A nanobody against a DUF1127 protein, worked one substitution at a time

The target is a DUF1127 domain-containing protein from Paracoccaceae, and the binder is a nanobody; each chain is numbered sequentially from its first residue.

Target sequence: MAYISSHRTNGNVADLLAKVVATVKDALHRRTVYTRTLRELQSLNDRELNDLGMSRASLRHIAHEAAYGL

Starting nanobody, the first parent sequence: QVQLQESGGGLVQAGGSLRLSCAASGNLDGMLNMGWYRQAPGKEREFVASIQRSGSTKYADSVKGRFTISRDNAKNTVYLQMNSLKPEDTAVYYCAVDKIDLYLPGGLQRYWGQGTQVTVSS

Structure prediction before any mutation:
Amino acid sequence: MAYISSHRTNGNVADLLAKVVATVKDALHRRTVYTRTLRELQSLNDRELNDLGMSRASLRHIAHEAAYGL
Amino acid sequence: QVQLQESGGGLVQAGGSLRLSCAASGNLDGMLNMGWYRQAPGKEREFVASIQRSGSTKYADSVKGRFTISRDNAKNTVYLQMNSLKPEDTAVYYCAVDKIDLYLPGGLQRYWGQGTQVTVSS
Repeated sequence: MAYISSHRTNGNVADLLAKVVATVKDALHRRTVYTRTLRELQSLNDRELNDLGMSRASLRHIAHEAAYGL
Repeated sequence: QVQLQESGGGLVQAGGSLRLSCAASGNLDGMLNMGWYRQAPGKEREFVASIQRSGSTKYADSVKGRFTISRDNAKNTVYLQMNSLKPEDTAVYYCAVDKIDLYLPGGLQRYWGQGTQVTVSS
């Protein structure tokens, strides 16, 4: 049997670590999208929200949709 | 970073119909809604209709019952079906996208298309 198991094992560990890092980065990114979106929308007055076609009651849903999808 | 391509404008007789399209491309992360606005000569640009990602819609009172906004999420394209057109609807129609730009402080941004002329003759 050919010797490459230690490189393949090291490659698998590195691949798993890269996937964990990417997952954490994505989660932090999505949370940032949510909090920034909600903060921006909540800072608008009702006239400004109407110009965007939004209601104040729906702002959390809109921010969640922007960050995580429907 | 967002590009909007509008089409479907033209000349139509009063009582007629037109359908406008607007395709959005580029970085659409953080997109909140798409909408239509219009500007007649010598007037300020005014809201016509908007649609949220959920499908929730809003219309200006002057177009309710005559215009319908819809979208195709797979294509990031919004449509404005304009029925029972009146000479008062004559304007340049602009598509808009509102999004949060994660790289800018306070990052709510609006992007505009180039506009498409709609002319309604009596």

Every structure and every ranking here is computed, reflecting how good an interface is predicted to be, and no experiment stands behind any of them.

What does p.Leu102His, in CDR3, do to the starting nanobody? The candidate ranks about the same, so the parent sequence stays. Leu102 packs against the target's His29 and Val33, while its backbone hydrogen-bonds to target Arg36. His102 keeps Val33 and the backbone bond but loses His29. That bond comes from the backbone, which probably helps the site tolerate a different side chain.

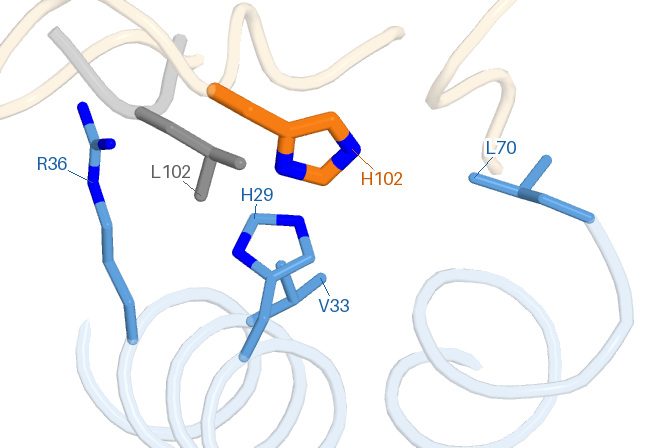
Close-up of p.Leu102His, with the old side chain gray, the new one orange and the target's His29, Val33, Arg36 and Leu70 blue. Each close-up shows one of several predicted models, with close polar atoms joined by dashes; the text goes by what most predictions agree on, which may be fewer bonds.

Suppose the parent sequence takes p.Arg53Asn in CDR2 and p.Ile100Asp in CDR3 together. Better or worse? Worse, and neither is kept. In the parent sequence, Arg53 lies against target Glu65, and Ile100 packs on target Thr37 and Glu40. The model cannot place either replacement reliably. A charged side chain in place of greasy Ile100 may be part of the trouble, but the pair does not show which substitution does the harm.

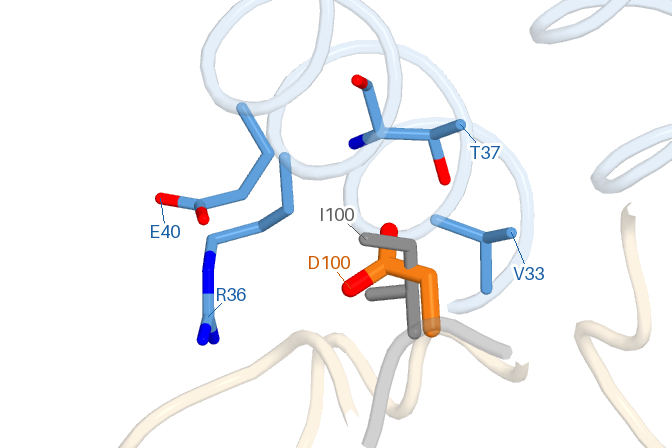
Close-up of p.Ile100Asp, laid onto the earlier design's pose, with the target's Val33, Arg36, Thr37 and Glu40.

Would a positive charge do better at position 100, in a candidate with p.Ile100Arg and, in CDR1, p.Asn33Asp? No: it ranks worse, and the parent sequence is unchanged. Asn33's side chain hydrogen-bonds to the backbone of target Leu52, while Ile100 has the Thr37 and Glu40 contacts already described. Neither new residue is placed with confidence. Arg100, like Asp100, gives up an apolar side chain for a charged one, a plausible cost, though p.Asn33Asp could equally be responsible.

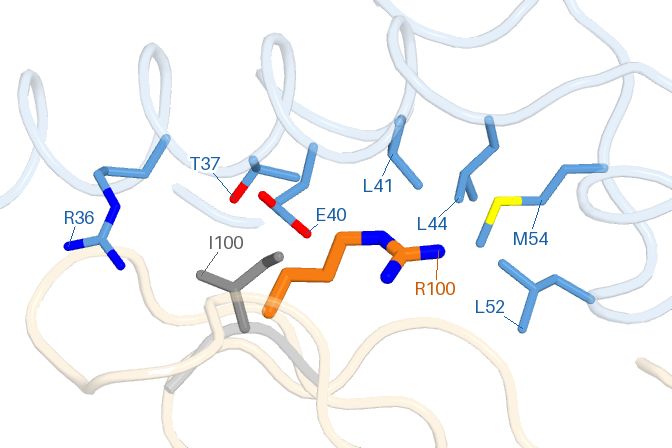
Close-up of p.Ile100Arg, laid onto the earlier design's pose, with the target's Arg36, Thr37, Glu40, Leu41, Leu44, Leu52 and Met54.

Back at position 102, what does p.Leu102Asn do? The ranking hardly moves, and the parent sequence stays in place. Leu102 offers its packing on target His29 and Val33 and its backbone bond to Arg36; for Asn102 the model finds no dependable arrangement. The contacts therefore do not explain why the candidate holds level.

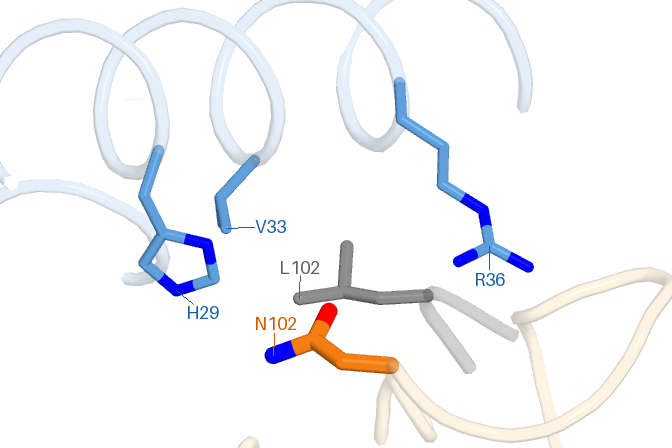
Close-up of p.Leu102Asn, with the target's His29, Val33 and Arg36.

Next come three substitutions at once: p.Lys58Ile in CDR2, with p.Tyr103Gly and p.Gly106Ser in CDR3. Does the sum help? It makes no real difference, and none is carried forward. Lys58 packs on target Asn50 and Gly53; Ile58 packs on Gly53 and Met54 instead. Position 103 has no lasting contact before or after, and position 106 only grazes target Arg36 and Glu40 in both. A backbone hydrogen bond to Arg36 passes from Leu102 to Pro105. The exchanges look roughly balanced.

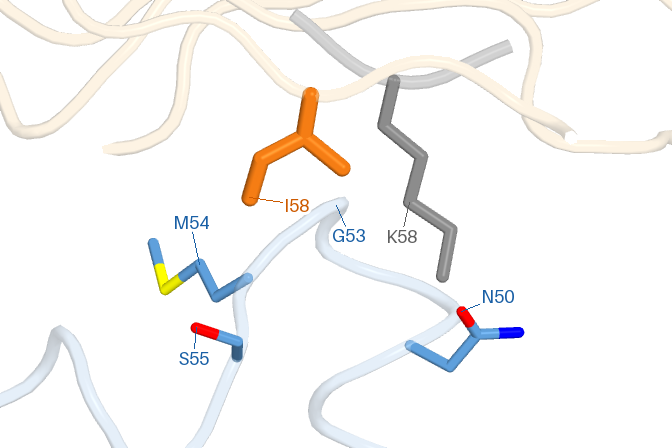
Close-up of p.Lys58Ile, with the target's Asn50, Gly53, Met54 and Ser55.

Can a residue without steady contacts matter? Take p.Gly30Asn, in CDR1. This candidate ranks better and becomes the parent sequence. Gly30 has no lasting contact with the target, whereas Asn30 packs on target Val33. Nearby, the Arg53 side chain gains a hydrogen bond to the backbone of target Glu65. Since glycine has no side chain to offer, the added contact is a likely reason for the gain.

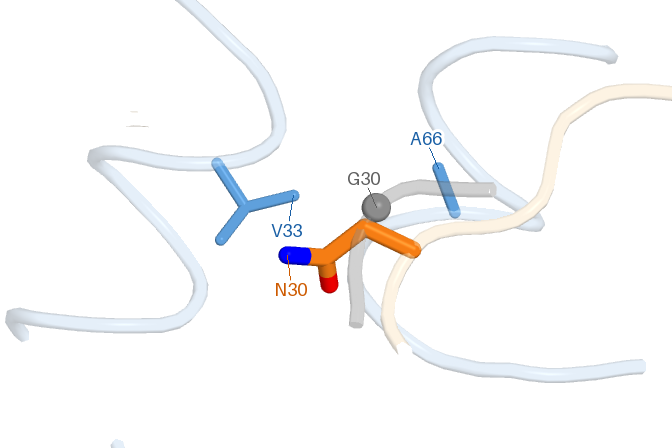
Close-up of p.Gly30Asn, with the target's Val33 and Ala66.

How does the new parent sequence take p.Gln52Arg and p.Ser54Asn in CDR2 plus p.Ile100Lys in CDR3? Far worse, so all three are dropped. Before the change, Gln52 packs on target Ile62, Ser54's backbone hydrogen-bonds to target Glu65, and Ile100 packs on Thr37 and Glu40. The model is unsure of all three new residues. Putting charge where Ile100 made apolar contact may contribute, but the blame cannot be divided.

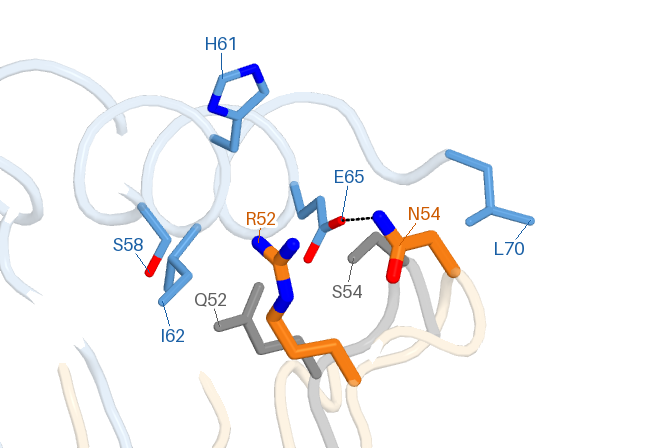
Close-up of p.Gln52Arg and p.Ser54Asn, with the target's Ser58, His61, Ile62, Glu65 and Leu70.

Consider a CDR3 set: p.Ile100Thr, p.Gly107Arg and p.Leu108Asp. What follows? Another far worse ranking, and the parent sequence stands. Ile100 packs on target Thr37 and Glu40, Gly107 comes only lightly near Glu40, and Leu108 lightly touches Glu40 and Leu52. None of the replacements has a trustworthy position. Two apolar side chains give way to polar or charged ones, which may well hurt, but three changes together cannot be ranked by harm.

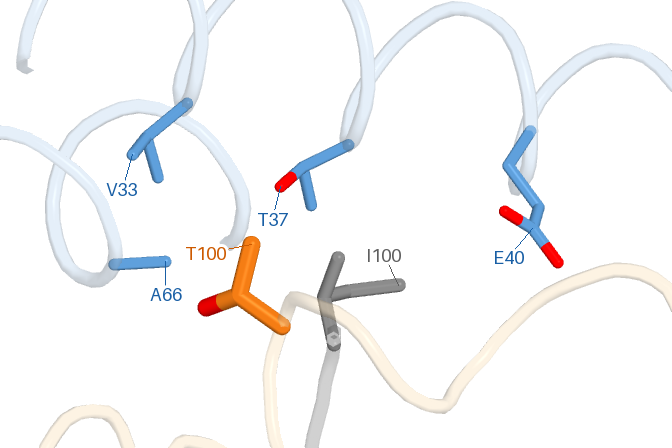
Close-up of p.Ile100Thr, laid onto the earlier design's pose, with the target's Val33, Thr37, Glu40 and Ala66.

What if position 108 changes alone, by p.Leu108Glu? The candidate still ranks far worse, and the parent sequence is retained. This time the loss belongs to a single substitution. Leu108's contacts with target Glu40 and Leu52 are light, yet Glu108 leaves the model without a settled interface there. A likely reason is that a large greasy side chain is replaced by an acid beside another acid, Glu40.

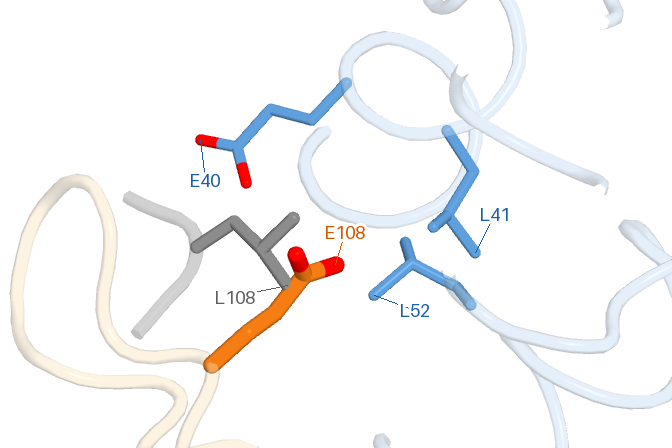
Close-up of p.Leu108Glu, with the target's Glu40, Leu41 and Leu52.

Does a much larger, charged residue fit in CDR2, as p.Ser50Arg? It ranks about level, so Ser50 remains. Ser50's side chain hydrogen-bonds to the backbone of target Gly53; Arg50 keeps that bond and also packs on Gly53. Elsewhere, Arg53's side-chain bond shifts from the backbone of Glu65 to that of Ala66, and Asp98 packs on Leu52. Against this, Leu32 loses Ile62 and Lys58 loses its hydrogen bond to Asn50. Gains and losses seem to offset each other.

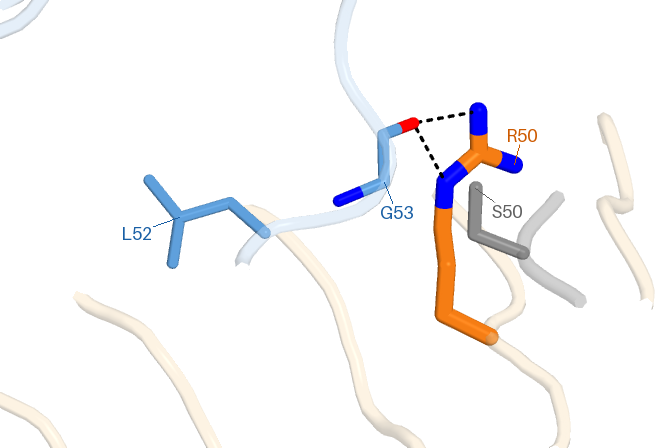
Close-up of p.Ser50Arg, with the target's Leu52 and Gly53.

Now pair p.Gln52Ile in CDR2 with p.Gly106Ser in CDR3. Does the candidate move? Yes, it ranks better, and both substitutions enter the parent sequence. Gln52 packs on target Ile62; Ile52 packs on Ile62 and Glu65. Ser106 makes only slight contact with Arg36 and Glu40. Ser54 gains a hydrogen bond to target His61, while the backbones of Arg53 and Pro105 gain bonds to Glu65 and Arg36; Arg53 no longer packs on Glu65. An apolar residue suits Ile62, a plausible source of the gain, but the pair leaves the credit shared.

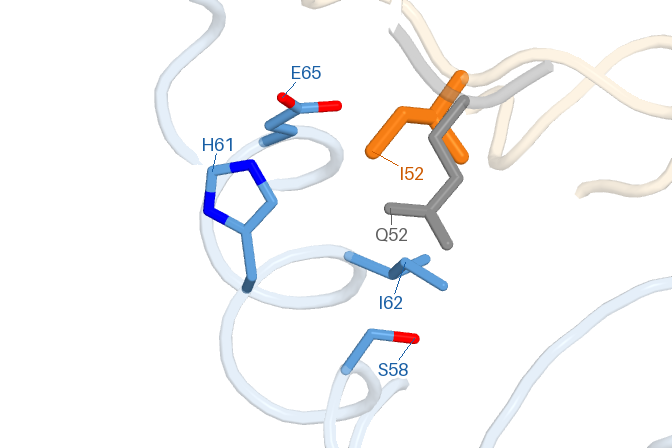
Close-up of p.Gln52Ile, with the target's Ser58, His61, Ile62 and Glu65.

Is the charge at position 53 needed? Test p.Arg53Leu alone. The candidate ranks about the same, and Arg53 stays for now. Arg53 bonds to target Glu65 through its backbone, and its side chain bonds to the backbone of Glu65. Leu53 keeps the first bond, loses the second and packs on Glu65 instead. One contact appears to stand in for the other.

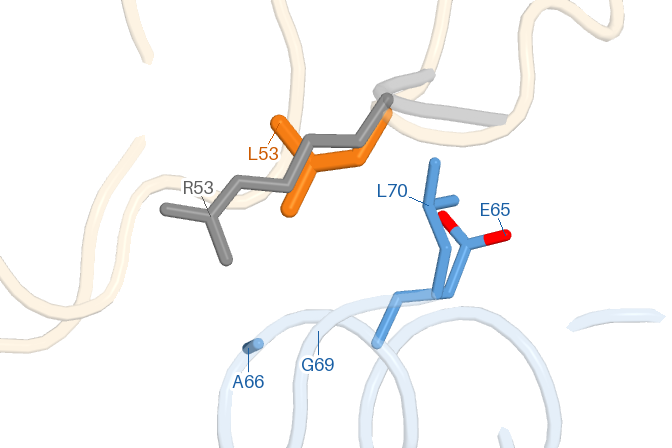
Close-up of p.Arg53Leu, with the target's Glu65, Ala66, Gly69 and Leu70.

In CDR1, what becomes of p.Leu32Trp with p.Asn33Ile? The pair ranks far worse and is set aside. Leu32 packs on target Thr37, Leu41, Met54 and Ile62, and Asn33's side chain hydrogen-bonds to the backbone of Leu52. The model loses its grip on both positions. Isoleucine's side chain cannot form the bond Asn33 makes, a probable part of the loss, though the larger Trp32 may matter as much.

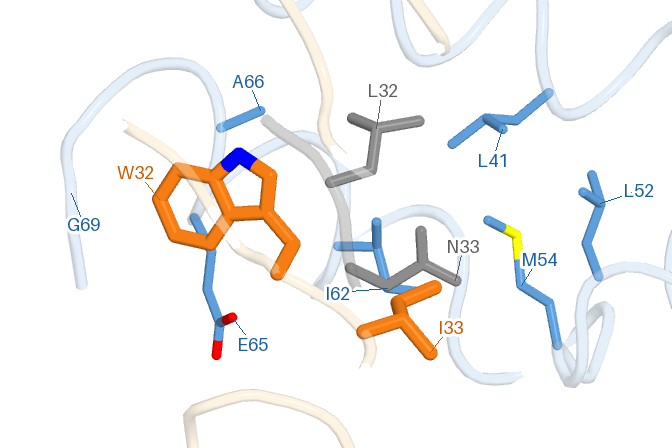
Close-up of p.Leu32Trp and p.Asn33Ile, with the target's Leu41, Leu52, Met54, Ile62, Glu65, Ala66 and Gly69.

And p.Arg53His in CDR2 with p.Leu108Ala in CDR3? Far worse again; the parent sequence is untouched. Arg53 has its two hydrogen bonds to target Glu65, and Leu108 lightly touches Glu40, Leu44 and Leu52. Neither new side chain is placed convincingly. Alanine is uncharged but much smaller than leucine, so lost apolar bulk at 108 may contribute; His53 is not cleared.

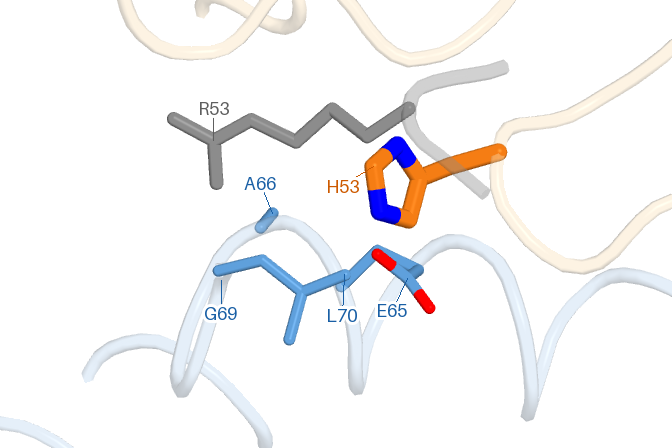
Close-up of p.Arg53His, with the target's Glu65, Ala66, Gly69 and Leu70.

Let p.Arg53Leu return, now with p.Ile100Tyr in CDR3. Is the result different? It ranks better, and both become part of the parent sequence. Leu53 packs on target Glu65 and Leu70. Tyr100 keeps Thr37 and Glu40, adds Arg36 and hydrogen-bonds to Glu40. Asn30 gains contacts with Ala66, and Leu108 packs on Glu40, while Leu102 loses Val33 and two backbone bonds to Arg36 disappear. Because p.Arg53Leu alone changed little, Tyr100, large and able to hydrogen-bond, probably matters here, either by itself or through the pairing.

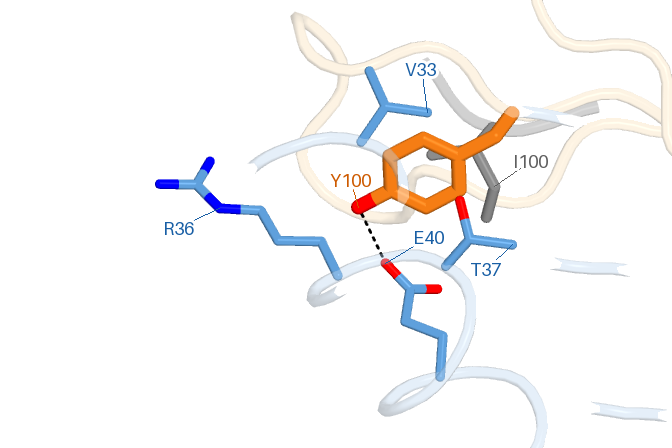
Close-up of p.Ile100Tyr, with the target's Val33, Arg36, Thr37 and Glu40.

What do p.Asp29Ser in CDR1 and p.Asp98Val and p.Ser106Arg in CDR3 do together? They rank better, and all three are carried forward. Position 29 has no steady contact either way, and position 106 stays only lightly near target Glu40. Asp98 just grazes Leu52, but Val98 packs on Met54. Leu32 gains Thr37 and Leu41, and Leu53 exchanges Glu65 for Gly69; Asn30 loses its packing on Ala66, and Lys58 a bond to the backbone of Met54. Apolar Val98 beside Met54 is a reasonable partial explanation, not an isolated one.

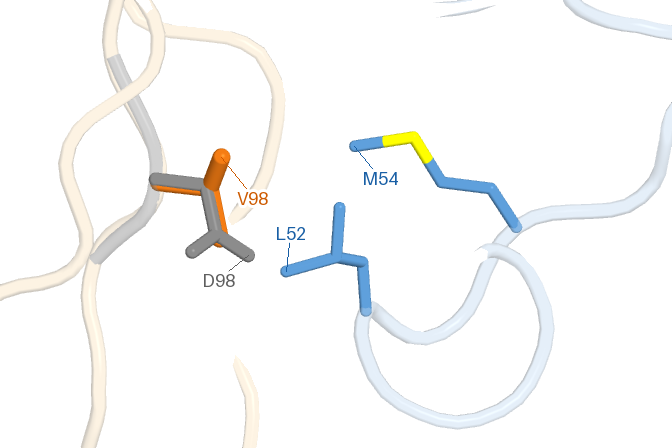
Close-up of p.Asp98Val, with the target's Leu52 and Met54.

Finally for comparison, can the parent sequence spare bulk at three places: p.Leu32Gly, p.Ile52Thr and p.Leu102Ala? It ranks far worse, and the parent sequence stands. Leu32 packs on target Thr37, Leu41, Met54, Ile62 and Ala66; Gly32 holds none of them steadily. Ile52's packing on Ile62 and Glu65 shrinks to a light touch on Glu65, while Ala102 still packs on Val33 and Arg36. Asn30 and Asn33 lose contacts too, and new ones from Tyr100 and Tyr103 do not compensate. Lost apolar surface is the likely theme, with the shares unknown.

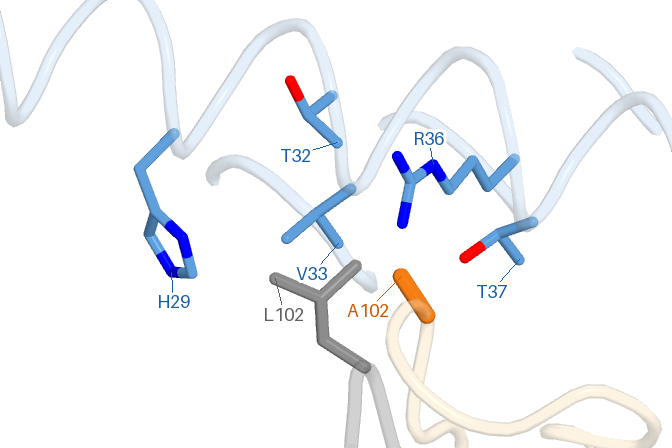
Close-up of p.Leu102Ala, with the target's His29, Thr32, Val33, Arg36 and Thr37.

The best design is therefore the parent sequence that carries Ser29, Asn30, Ile52, Leu53, Val98, Tyr100 and Arg106. It ranks far better than the starting nanobody, and its interface is predicted with confidence.

Final nanobody: QVQLQESGGGLVQAGGSLRLSCAASGNLSNMLNMGWYRQAPGKEREFVASIILSGSTKYADSVKGRFTISRDNAKNTVYLQMNSLKPEDTAVYYCAVVKYDLYLPRGLQRYWGQGTQVTVSS

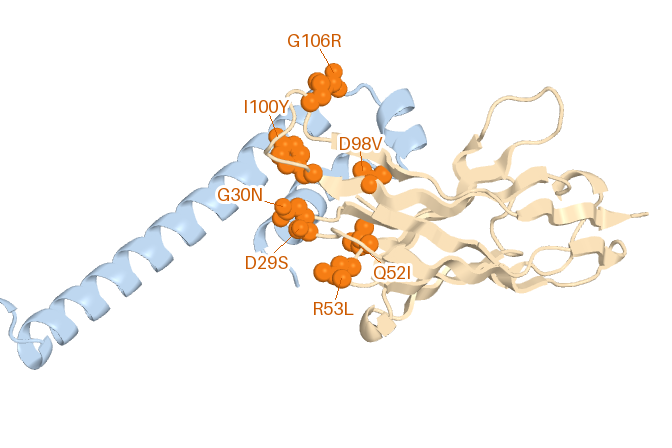
The whole final complex, with the target pale blue, the binder pale orange and the side chains that differ from the start shown as orange spheres.

What does this target want from a binder? The predictions favor apolar side chains over its greasy patch: Leu32 against Leu41, Met54 and Ile62, Ile52 against Ile62, and Val98 against Met54. They also favor keeping Leu108, where Glu alone is far worse and Asp and Ala fail in company. At position 100, a large aromatic that can also hydrogen-bond, Tyr, looks best beside Thr37 and Glu40; Asp, Arg, Lys and Thr all appear in losing combinations, so charged or small polar residues there are a poor bet, though never tested alone.

Polar side chains earn their place at particular points. Asn30 is the clearest single gain, and Asn33 is best left to bond with the backbone of Leu52. Arg110, which forms a salt bridge with target Asp51, and Tyr37, which bonds to that residue's backbone, were never varied, so their importance is only inferred. Positions 50 and 102 look forgiving: Arg50, His102 and Asn102 each rank about level. Position 53 accepts Leu as readily as Arg. Above all, the predictions advise against trading the apolar contacts at 32, 52 and 108 for charge or lost bulk, remembering that only at 108 does a single substitution show the cost.